The target is a copper-binding protein from Burkholderiales, possibly a single domain of it.

Target sequence: MPTAAAAAAATEPARNSLPWAEAEVRRVDAAAGKISLKHGDIKNLDMPPMTMVFQLRDKALLGNLKAGDRVRFTADKVNGSYTVVDIQPLP

Starting nanobody, numbered sequentially along the chain: QVQLQESGGGLVQPGGSLRLSCAASGSKGRFAEMGWYRQAPGKQRELVAAINYRRFKDYADSVKGRFTISRDNAKNTVYLQMNSLKPEDTAVYYCTAEDDRDDEDYWGQGTQVTVSS

Predicted starting complex, target first:
């Protein structure tokens, strides 16, 4: 097994990945590709907890998400719009 | 009990302007998000604009550049300034508000906006 120092250095390359945030889905607009999330801190955007509408990068990310679902997600500002890049149900 | 009271709808010619207002009362705290939906006859209800307590805004693509949403947090009131109106904007406009403590969404009774060509 690699040493803790070597393993820590090897795992740091995710610096291009966006940090995960947690949320409850408030509503889904599949036709417009938008989702309203009551979310916790979004570190890369310096956003405190709030309810906000996001554009989805890809409508397929919605899967079977519905109001009331708990999720984790990543977000970024894409072409001036706050955009969900990835989103997954929480157990 | 939360109540939403809309005003400002009416009949206007294409290219005209209207300003909708919606006052919310009965919350024990604040409204995390307020907004406007619209529904034309035979169509599905769609989001027009939303604004959260920190005034982050979102707009439907069909209204960007023509409509402006704003809110007065002290009065729990949301406004929709509608400029350059088109016949396609004809719909019943509904005010919405989310109370941040009970996670409930509240809806107004709607106000008719008619843009005659």
């Amino acid at each position: 097994m690699p040493t803790a120092a070597a393993a820590a250095a090897a795992t740091e390359p995710a610096r291009n990945s966006l940090p995960w945030a947690e949320a409850e889905v408030r509503r889904v607009d599949a036709a417009a590709g938008k989702i309203s999330l009551k979310h916790g801190d979004i570190k890369n955007l310096d956003m405190p907890p709030m309810t906000m509408v996001f554009q989805l990068r890809d409508k397929a990310l919605l899967g079977n998400l519905k109001a009331g679902d708990r999720v984790r997600f990543t977000a970024d500002k894409v072409n001036g719009s706050y955009t969900v890049v990835d989103i997954q149900p929480l157990p | 009990q939360v109540q939403l009271q809309e005003s400002g709808g009416g009949l206007v010619q294409p290219g005209g302007s209207l300003r909708l207002s919606c006052a919310a009362s009965g919350s024990k705290g604040r409204f995390a998000e307020m907004g406007w939906y619209r529904q034309a006859p035979g169509k599905q209800r769609e989001l027009v604009a939303a604004i959260n307590y920190r005034r982050f805004k979102d707009y439907a693509d069909s209204v960007k550049g023509r409509f402006t949403i704003s809110r007065d947090n002290a009065k729990n009131t949301v406004y929709l300034q509608m400029n350059s109106l088109k016949p396609e904007d004809t719909a019943v406009y509904y005010c919405t508000a989310e109370d941040d403590r009970d996670d409930e969404d509240y809806w107004g009774q709607g106000t008719q906006v008619t843009v005659s060509s």

All structures and binding changes here are computed predictions, unconfirmed by measurement.

The first variant combines Glu98→Asp and Arg101→Lys in the binder's CDR3. Glu98 forms a salt bridge with target Arg26 and hydrogen-bonds to Thr51, while Arg101 has no steady contact. Claim: this variant binds better than the starting template. Agree or disagree?

Prediction: agree, far better, and it becomes the template. The shorter Asp98 keeps the salt bridge but releases target Thr51, and Lys101 makes no lasting contact. Binder Glu33 gains hydrogen bonds to target Ser36 and Val53, and binder Asp100 settles against target Lys38, although binder Asp103 and Asp105 lose contacts. The loops may simply fit better.

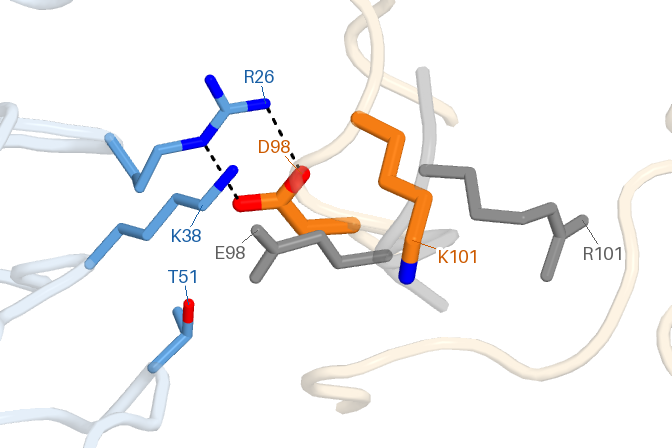
Glu98→Asp and Arg101→Lys with target Arg26, Lys38 and Thr51, showing old side chains in gray, new ones in orange and target residues in blue. In every panel, a dashed line is a polar contact in that particular model; some don't hold up in repeat predictions, and the text doesn't count them.

Binder Ala32, in CDR1, grazes target Thr51, and Asp58, in CDR2, packs against target Val53 and salt-bridges Lys34. Is Ala32→Val with Asp58→Tyr affinity-enhancing, affinity-reducing or neutral?

Prediction: strongly affinity-reducing. Both new side chains pack against the target, but the salt bridge disappears, as do hydrogen bonds from binder Tyr59 and Asp100. Added packing apparently cannot replace these polar contacts.

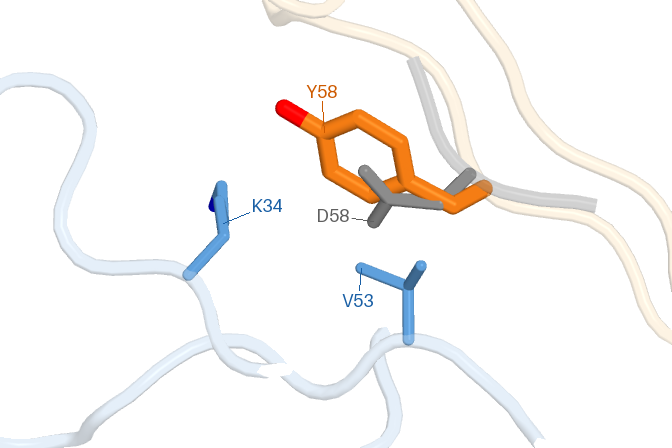
Asp58→Tyr with target Lys34 and Val53.

Next come Arg54→Asn, Ala97→Ser, Asp98→Glu and Asp105→Gly. Arg54 rests on target Met50, Ala97 has no steady partner, and the aspartates pair with target Arg26 and Arg27, respectively. Does this variant bind worse than the template?

Prediction: yes, far worse, with no reliable pose. Removing the acid opposite target Arg27 is one plausible cause among several.

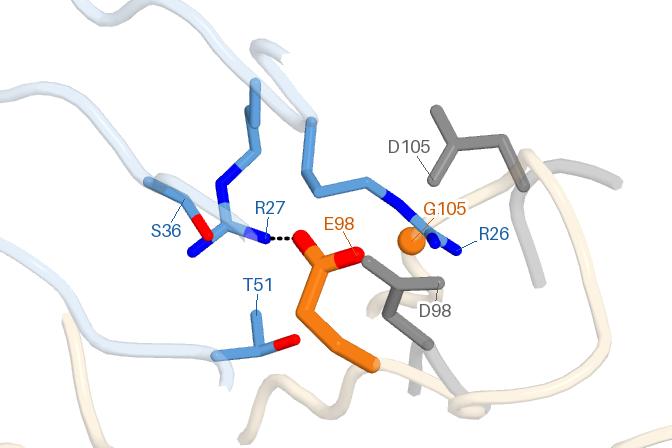
Asp98→Glu and Asp105→Gly with target Arg26, Arg27, Ser36 and Thr51.

Asp58→Asn alone removes the charge that pairs with target Lys34 while keeping the residue's shape. How is binding affected?

Prediction: very negatively. Asn58 keeps the packing and hydrogen-bonds to target Lys34 and the Val53 backbone, but in this template that seems a poor exchange for a salt bridge.

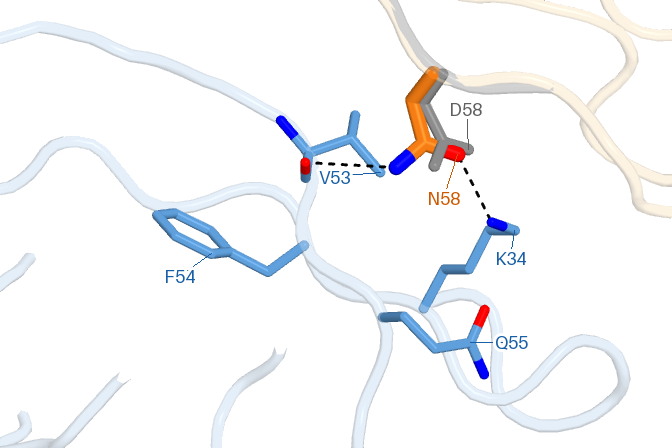
Asp58→Asn with target Lys34, Val53, Phe54 and Gln55.

Arg54→Glu reverses the charge beside target Met50, and Asp98→Ser removes the acid paired with target Arg26. What happens to the thermodynamic favourability of binding?

Prediction: it falls steeply, and no convincing complex emerges. Serine cannot form the salt bridge, though Glu54 may also contribute.

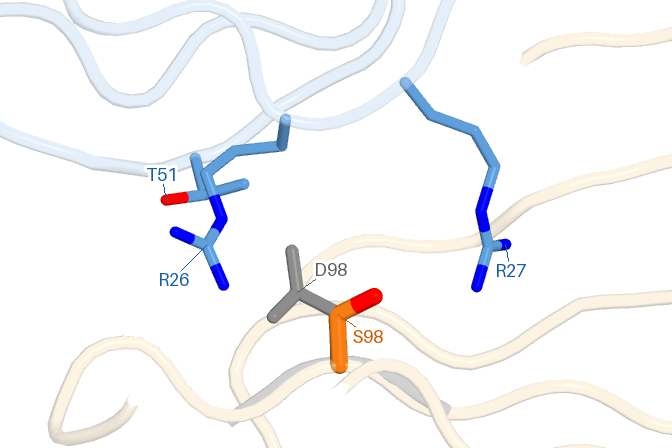
Asp98→Ser, overlaid on the template's pose, with target Arg26, Arg27 and Thr51.

Ala32→Thr enlarges a residue that only brushes target Thr51. Claim: this variant is the better binder. Agree or disagree?

Prediction: disagree; it binds far worse. Thr32 gains nothing, while binder Asp100 loses its packing on target Lys38 and its hydrogen bond to Thr51. That bond also vanished in the Val32 variant, suggesting that a branched residue here disturbs CDR3.

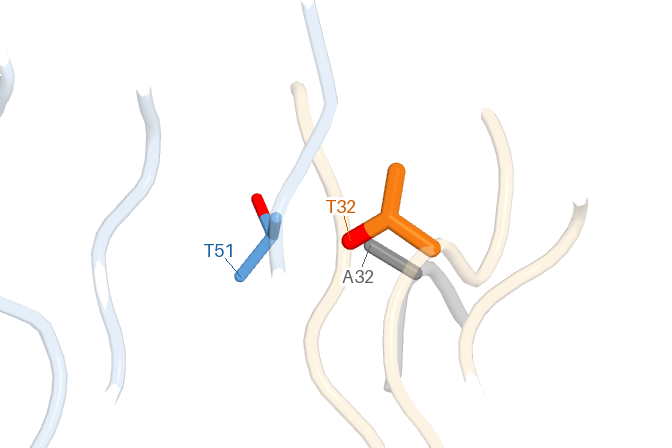
Ala32→Thr with target Thr51.

Now take Arg54→Tyr, Asp58→Asn, Asp102→Ser and Glu104→Arg. Arg54 lies against target Met50, Asp58 pairs with target Lys34, Asp102 makes a backbone hydrogen bond with target Arg26, and Glu104 has no steady contact. Does this enhance affinity, reduce it or leave it alone?

Prediction: affinity-enhancing, making this the new template. Tyr54 packs on target Met50, Asn58 hydrogen-bonds to Lys34, Ser102 keeps the backbone bond, and Arg104 stays free. Binder Asp103 no longer sits near target Glu24, which may ease repulsion. Since Asn58 alone was unfavourable, the other substitutions presumably compensate, though none is tested separately.

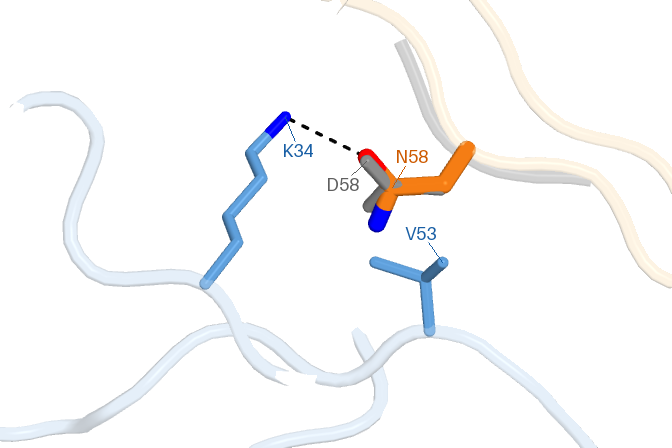
Asp58→Asn with target Lys34 and Val53.

Consider Phe56→Ile, Tyr59→Leu, Asp98→Glu and Ser102→Arg. Phe56, in CDR2, sits on a hydrophobic patch of target Met47, Met50, Met52 and Tyr82. Tyr59 makes a backbone hydrogen bond with target Lys34, and Asp98 and Ser102 engage target Arg26. Is this variant a weaker binder than the template?

Prediction: yes, much weaker. Arg102 keeps the backbone bond, but Ile56 loses target Met52, Leu59 loses the bond to Lys34, and Glu98 makes no salt bridge. These losses probably add up.

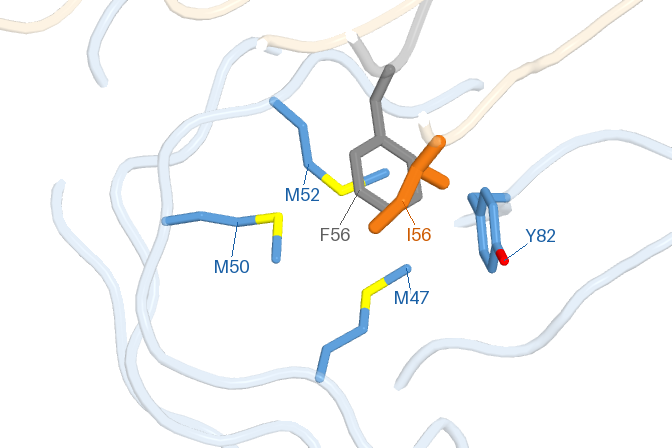
Phe56→Ile with target Met47, Met50, Met52 and Tyr82.

Asp105→Glu lengthens the CDR3 acid that pairs with target Arg27. How does binding respond?

Prediction: very negatively. The salt bridge survives, but binder Ser102 loses its backbone bond with target Arg26, and binder Asp103, now paired with Arg26, again approaches target Glu24. The extra methylene seems to rearrange the loop unfavourably.

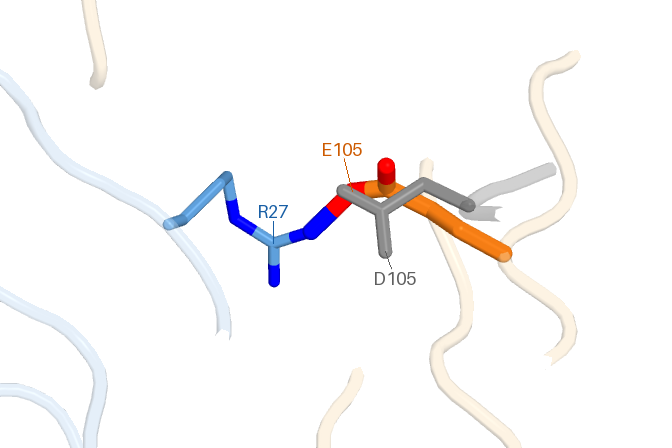
Asp105→Glu with target Arg27.

Phe56→Val puts a smaller hydrophobic group on the target's methionine-rich patch. How does the favourability of binding change?

Prediction: it is essentially unaffected, and the template stays. Val56 gives up target Met47 and Met50 but holds Met52 and Tyr82, so partial coverage appears sufficient.

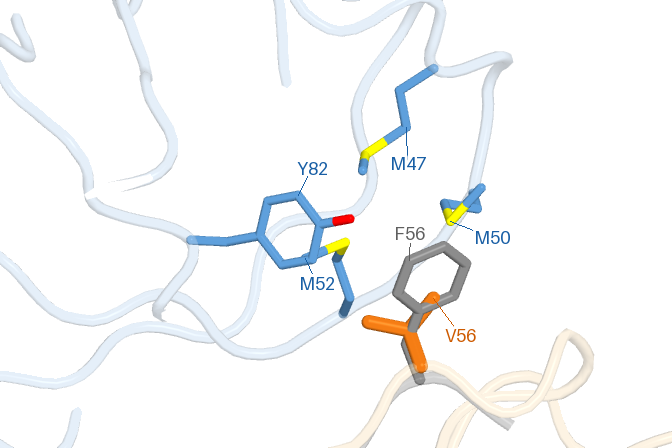
Phe56→Val with target Met47, Met50, Met52 and Tyr82.

Another variant combines Asn52→Asp, Tyr54→Ser, Asp100→Glu and Lys101→Arg. In CDR2, Asn52 hydrogen-bonds to the target's Thr51 backbone and packs on its Met52, while Tyr54 covers target Met50. Asp100 bonds to target Lys38 and Thr51, and Lys101 skims target Arg26. Claim: this variant outbinds the template. Agree or disagree?

Prediction: disagree; it is far worse, with no dependable pose. Unlike asparagine, aspartate cannot donate a side-chain hydrogen bond, and serine offers little packing, but the cause is not isolated.

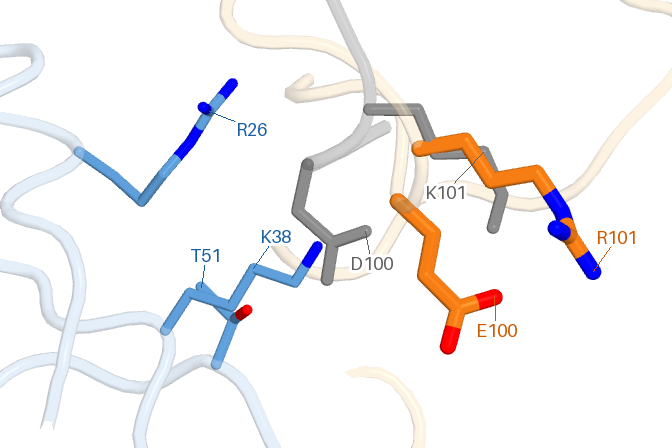
Asp100→Glu and Lys101→Arg, overlaid on the template's pose, with target Arg26, Lys38 and Thr51.

Take Asn52→Ser, Phe56→Trp, Asp100→Trp and Ser102→Gln. The original residues contact the target's Thr51 backbone, hydrophobic patch, Lys38 and Arg26, respectively. Would you classify this variant as enhancing, reducing or neutral?

Prediction: strongly affinity-reducing, and its placement is uncertain. The tryptophans may crowd the interface just as polar anchors are removed.

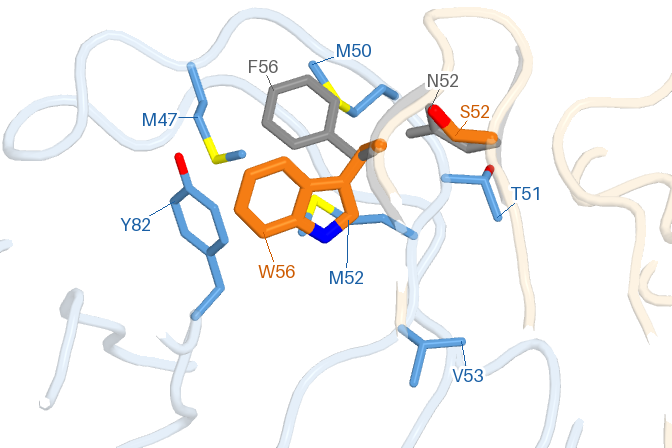
Phe56→Trp and Asn52→Ser, overlaid on the template's pose, with target Met47, Met50, Thr51, Met52, Val53 and Tyr82.

Phe56→Tyr and Tyr59→Phe alter the residues at the target's hydrophobic patch and Lys34. With them, Asp100→Gly and Asp105→Thr remove the acids contacting target Lys38, Thr51 and Arg27. Is binding worse than the template's?

Prediction: yes, far worse, and the pose shifts. Both aromatics preserve their contacts, but Gly100 keeps only the backbone bond to target Lys38, and Thr105 trades a salt bridge for a hydrogen bond. The missing acids are the likelier cause.

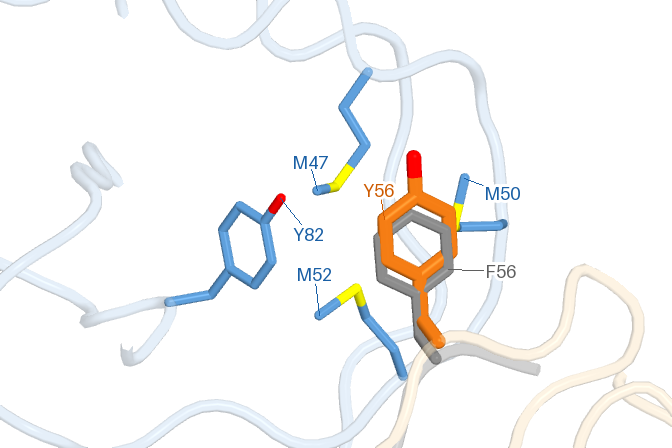
Phe56→Tyr with target Met47, Met50, Met52 and Tyr82.

Phe56→Gly strips the side chain from the target's hydrophobic patch. It comes with Tyr59→Phe, Ser102→Tyr and Asp105→Phe, at residues bonded to target Lys34, Arg26 and Arg27, respectively. How is binding affected?

Prediction: very negatively. Phe59 keeps its backbone bond, but Gly56 and Tyr102 lose steady contact, and Phe105 merely leans on target Arg27. New contacts from binder Leu47 and Asn58 apparently cannot make up the difference.

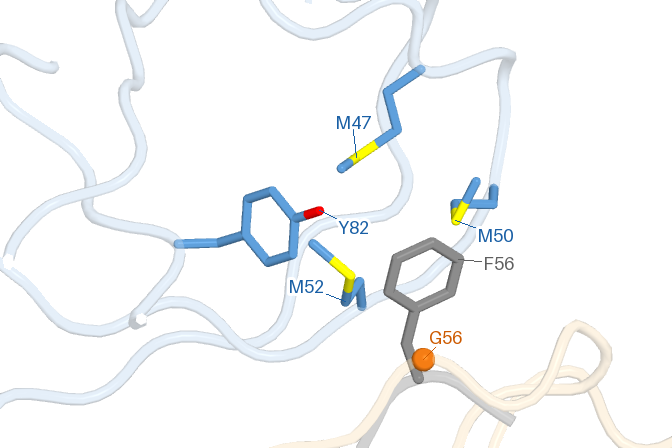
Phe56→Gly with target Met47, Met50, Met52 and Tyr82.

Phe56→Arg replaces the ring on that same patch with a long, charged chain. Does binding become more favourable, less favourable or neither?

Prediction: less favourable. Arg56 packs on target Met50 and Met52 and hydrogen-bonds to Tyr82, but loses Met47. Valine lost that contact at no evident cost, so the problem is more likely a charge on a nonpolar surface.

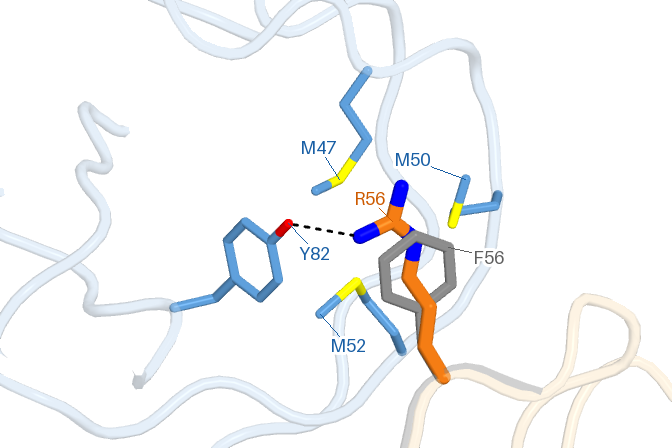
Phe56→Arg with target Met47, Met50, Met52 and Tyr82.

Asn58→Val replaces an amide that hydrogen-bonds to target Lys34 and packs against Lys34 and Val53. Claim: this variant improves on the template. Agree or disagree?

Prediction: disagree; it binds far worse. The packing remains, but target Lys34 loses its hydrogen bonds with both this residue and binder Tyr59. As the Tyr58 variant suggested, this position seems to need a compact polar group.

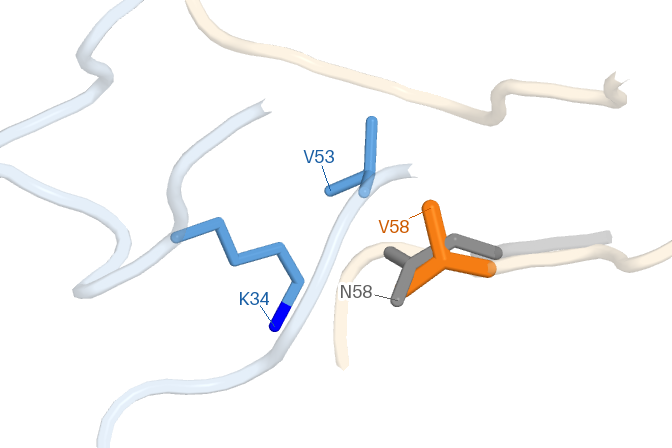
Asn58→Val with target Lys34 and Val53.

Asn52→Ile and Asn58→Phe put hydrophobic groups in place of amides bonded to the target's Thr51 backbone and Lys34. Is the pair affinity-enhancing, affinity-reducing or neutral?

Prediction: sharply affinity-reducing, with no trustworthy pose. Neither side chain can hydrogen-bond, which probably leaves CDR2 poorly anchored.

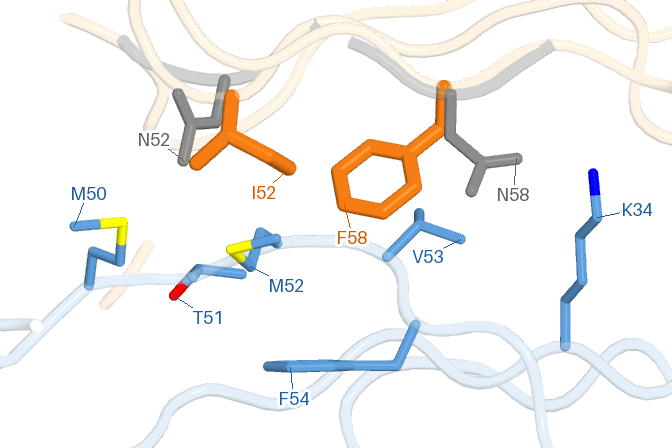
Asn58→Phe and Asn52→Ile, overlaid on the template's pose, with target Lys34, Met50, Thr51, Met52, Val53 and Phe54.

Glu33→Leu replaces a CDR1 acid that salt-bridges target Arg27, hydrogen-bonds to Ser36 and the Val53 backbone, and packs on Met52. Is this variant worse at binding than the template?

Prediction: no, it is better, and it becomes the template. Leu33 packs on target Thr51 and Val53, while the binder's framework Tyr37 gains a hydrogen bond to target Asp29. Burying glutamate may have cost more in lost hydration than its bonds repaid.

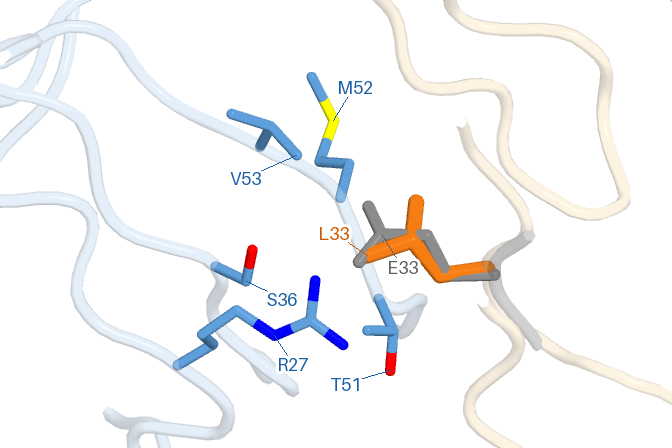
Glu33→Leu with target Arg27, Ser36, Thr51, Met52 and Val53.

This is the best design overall, predicted to bind far better than the start, with a confidently modelled interface. It carries Glu33→Leu, Arg54→Tyr, Asp58→Asn, Glu98→Asp, Arg101→Lys, Asp102→Ser and Glu104→Arg.

Final sequence: QVQLQESGGGLVQPGGSLRLSCAASGSKGRFALMGWYRQAPGKQRELVAAINYYRFKNYADSVKGRFTISRDNAKNTVYLQMNSLKPEDTAVYYCTADDDKSDRDYWGQGTQVTVSS

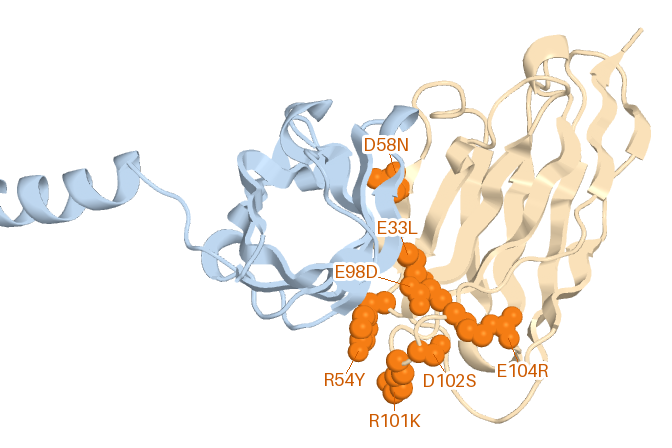
The final complex, with the target pale blue, the binder pale orange and side chains that differ from the start as orange spheres.

What does this target want? The predictions favour nonpolar contact with its methionine-rich surface: leucine at binder position 33 against target Thr51 and Val53, tyrosine at 54 on Met50, and phenylalanine or valine at 56 on Met52 and Tyr82. Around this, they favour short polar side chains. Binder Asp98 and Asp105 pair with target Arg26 and Arg27, binder Asp100 holds target Lys38 and Thr51, and binder Asn52 and Asn58 bond to the target's Thr51 backbone and Lys34. The binder's Tyr37, Tyr59 and Ser102 add further hydrogen bonds.

The predictions argue against branching at binder position 32, arginine at 56, hydrophobic groups at 58, and lengthening or removing the aspartates at 98, 100 and 105, although the evidence at 98 and 100 comes only from combined substitutions.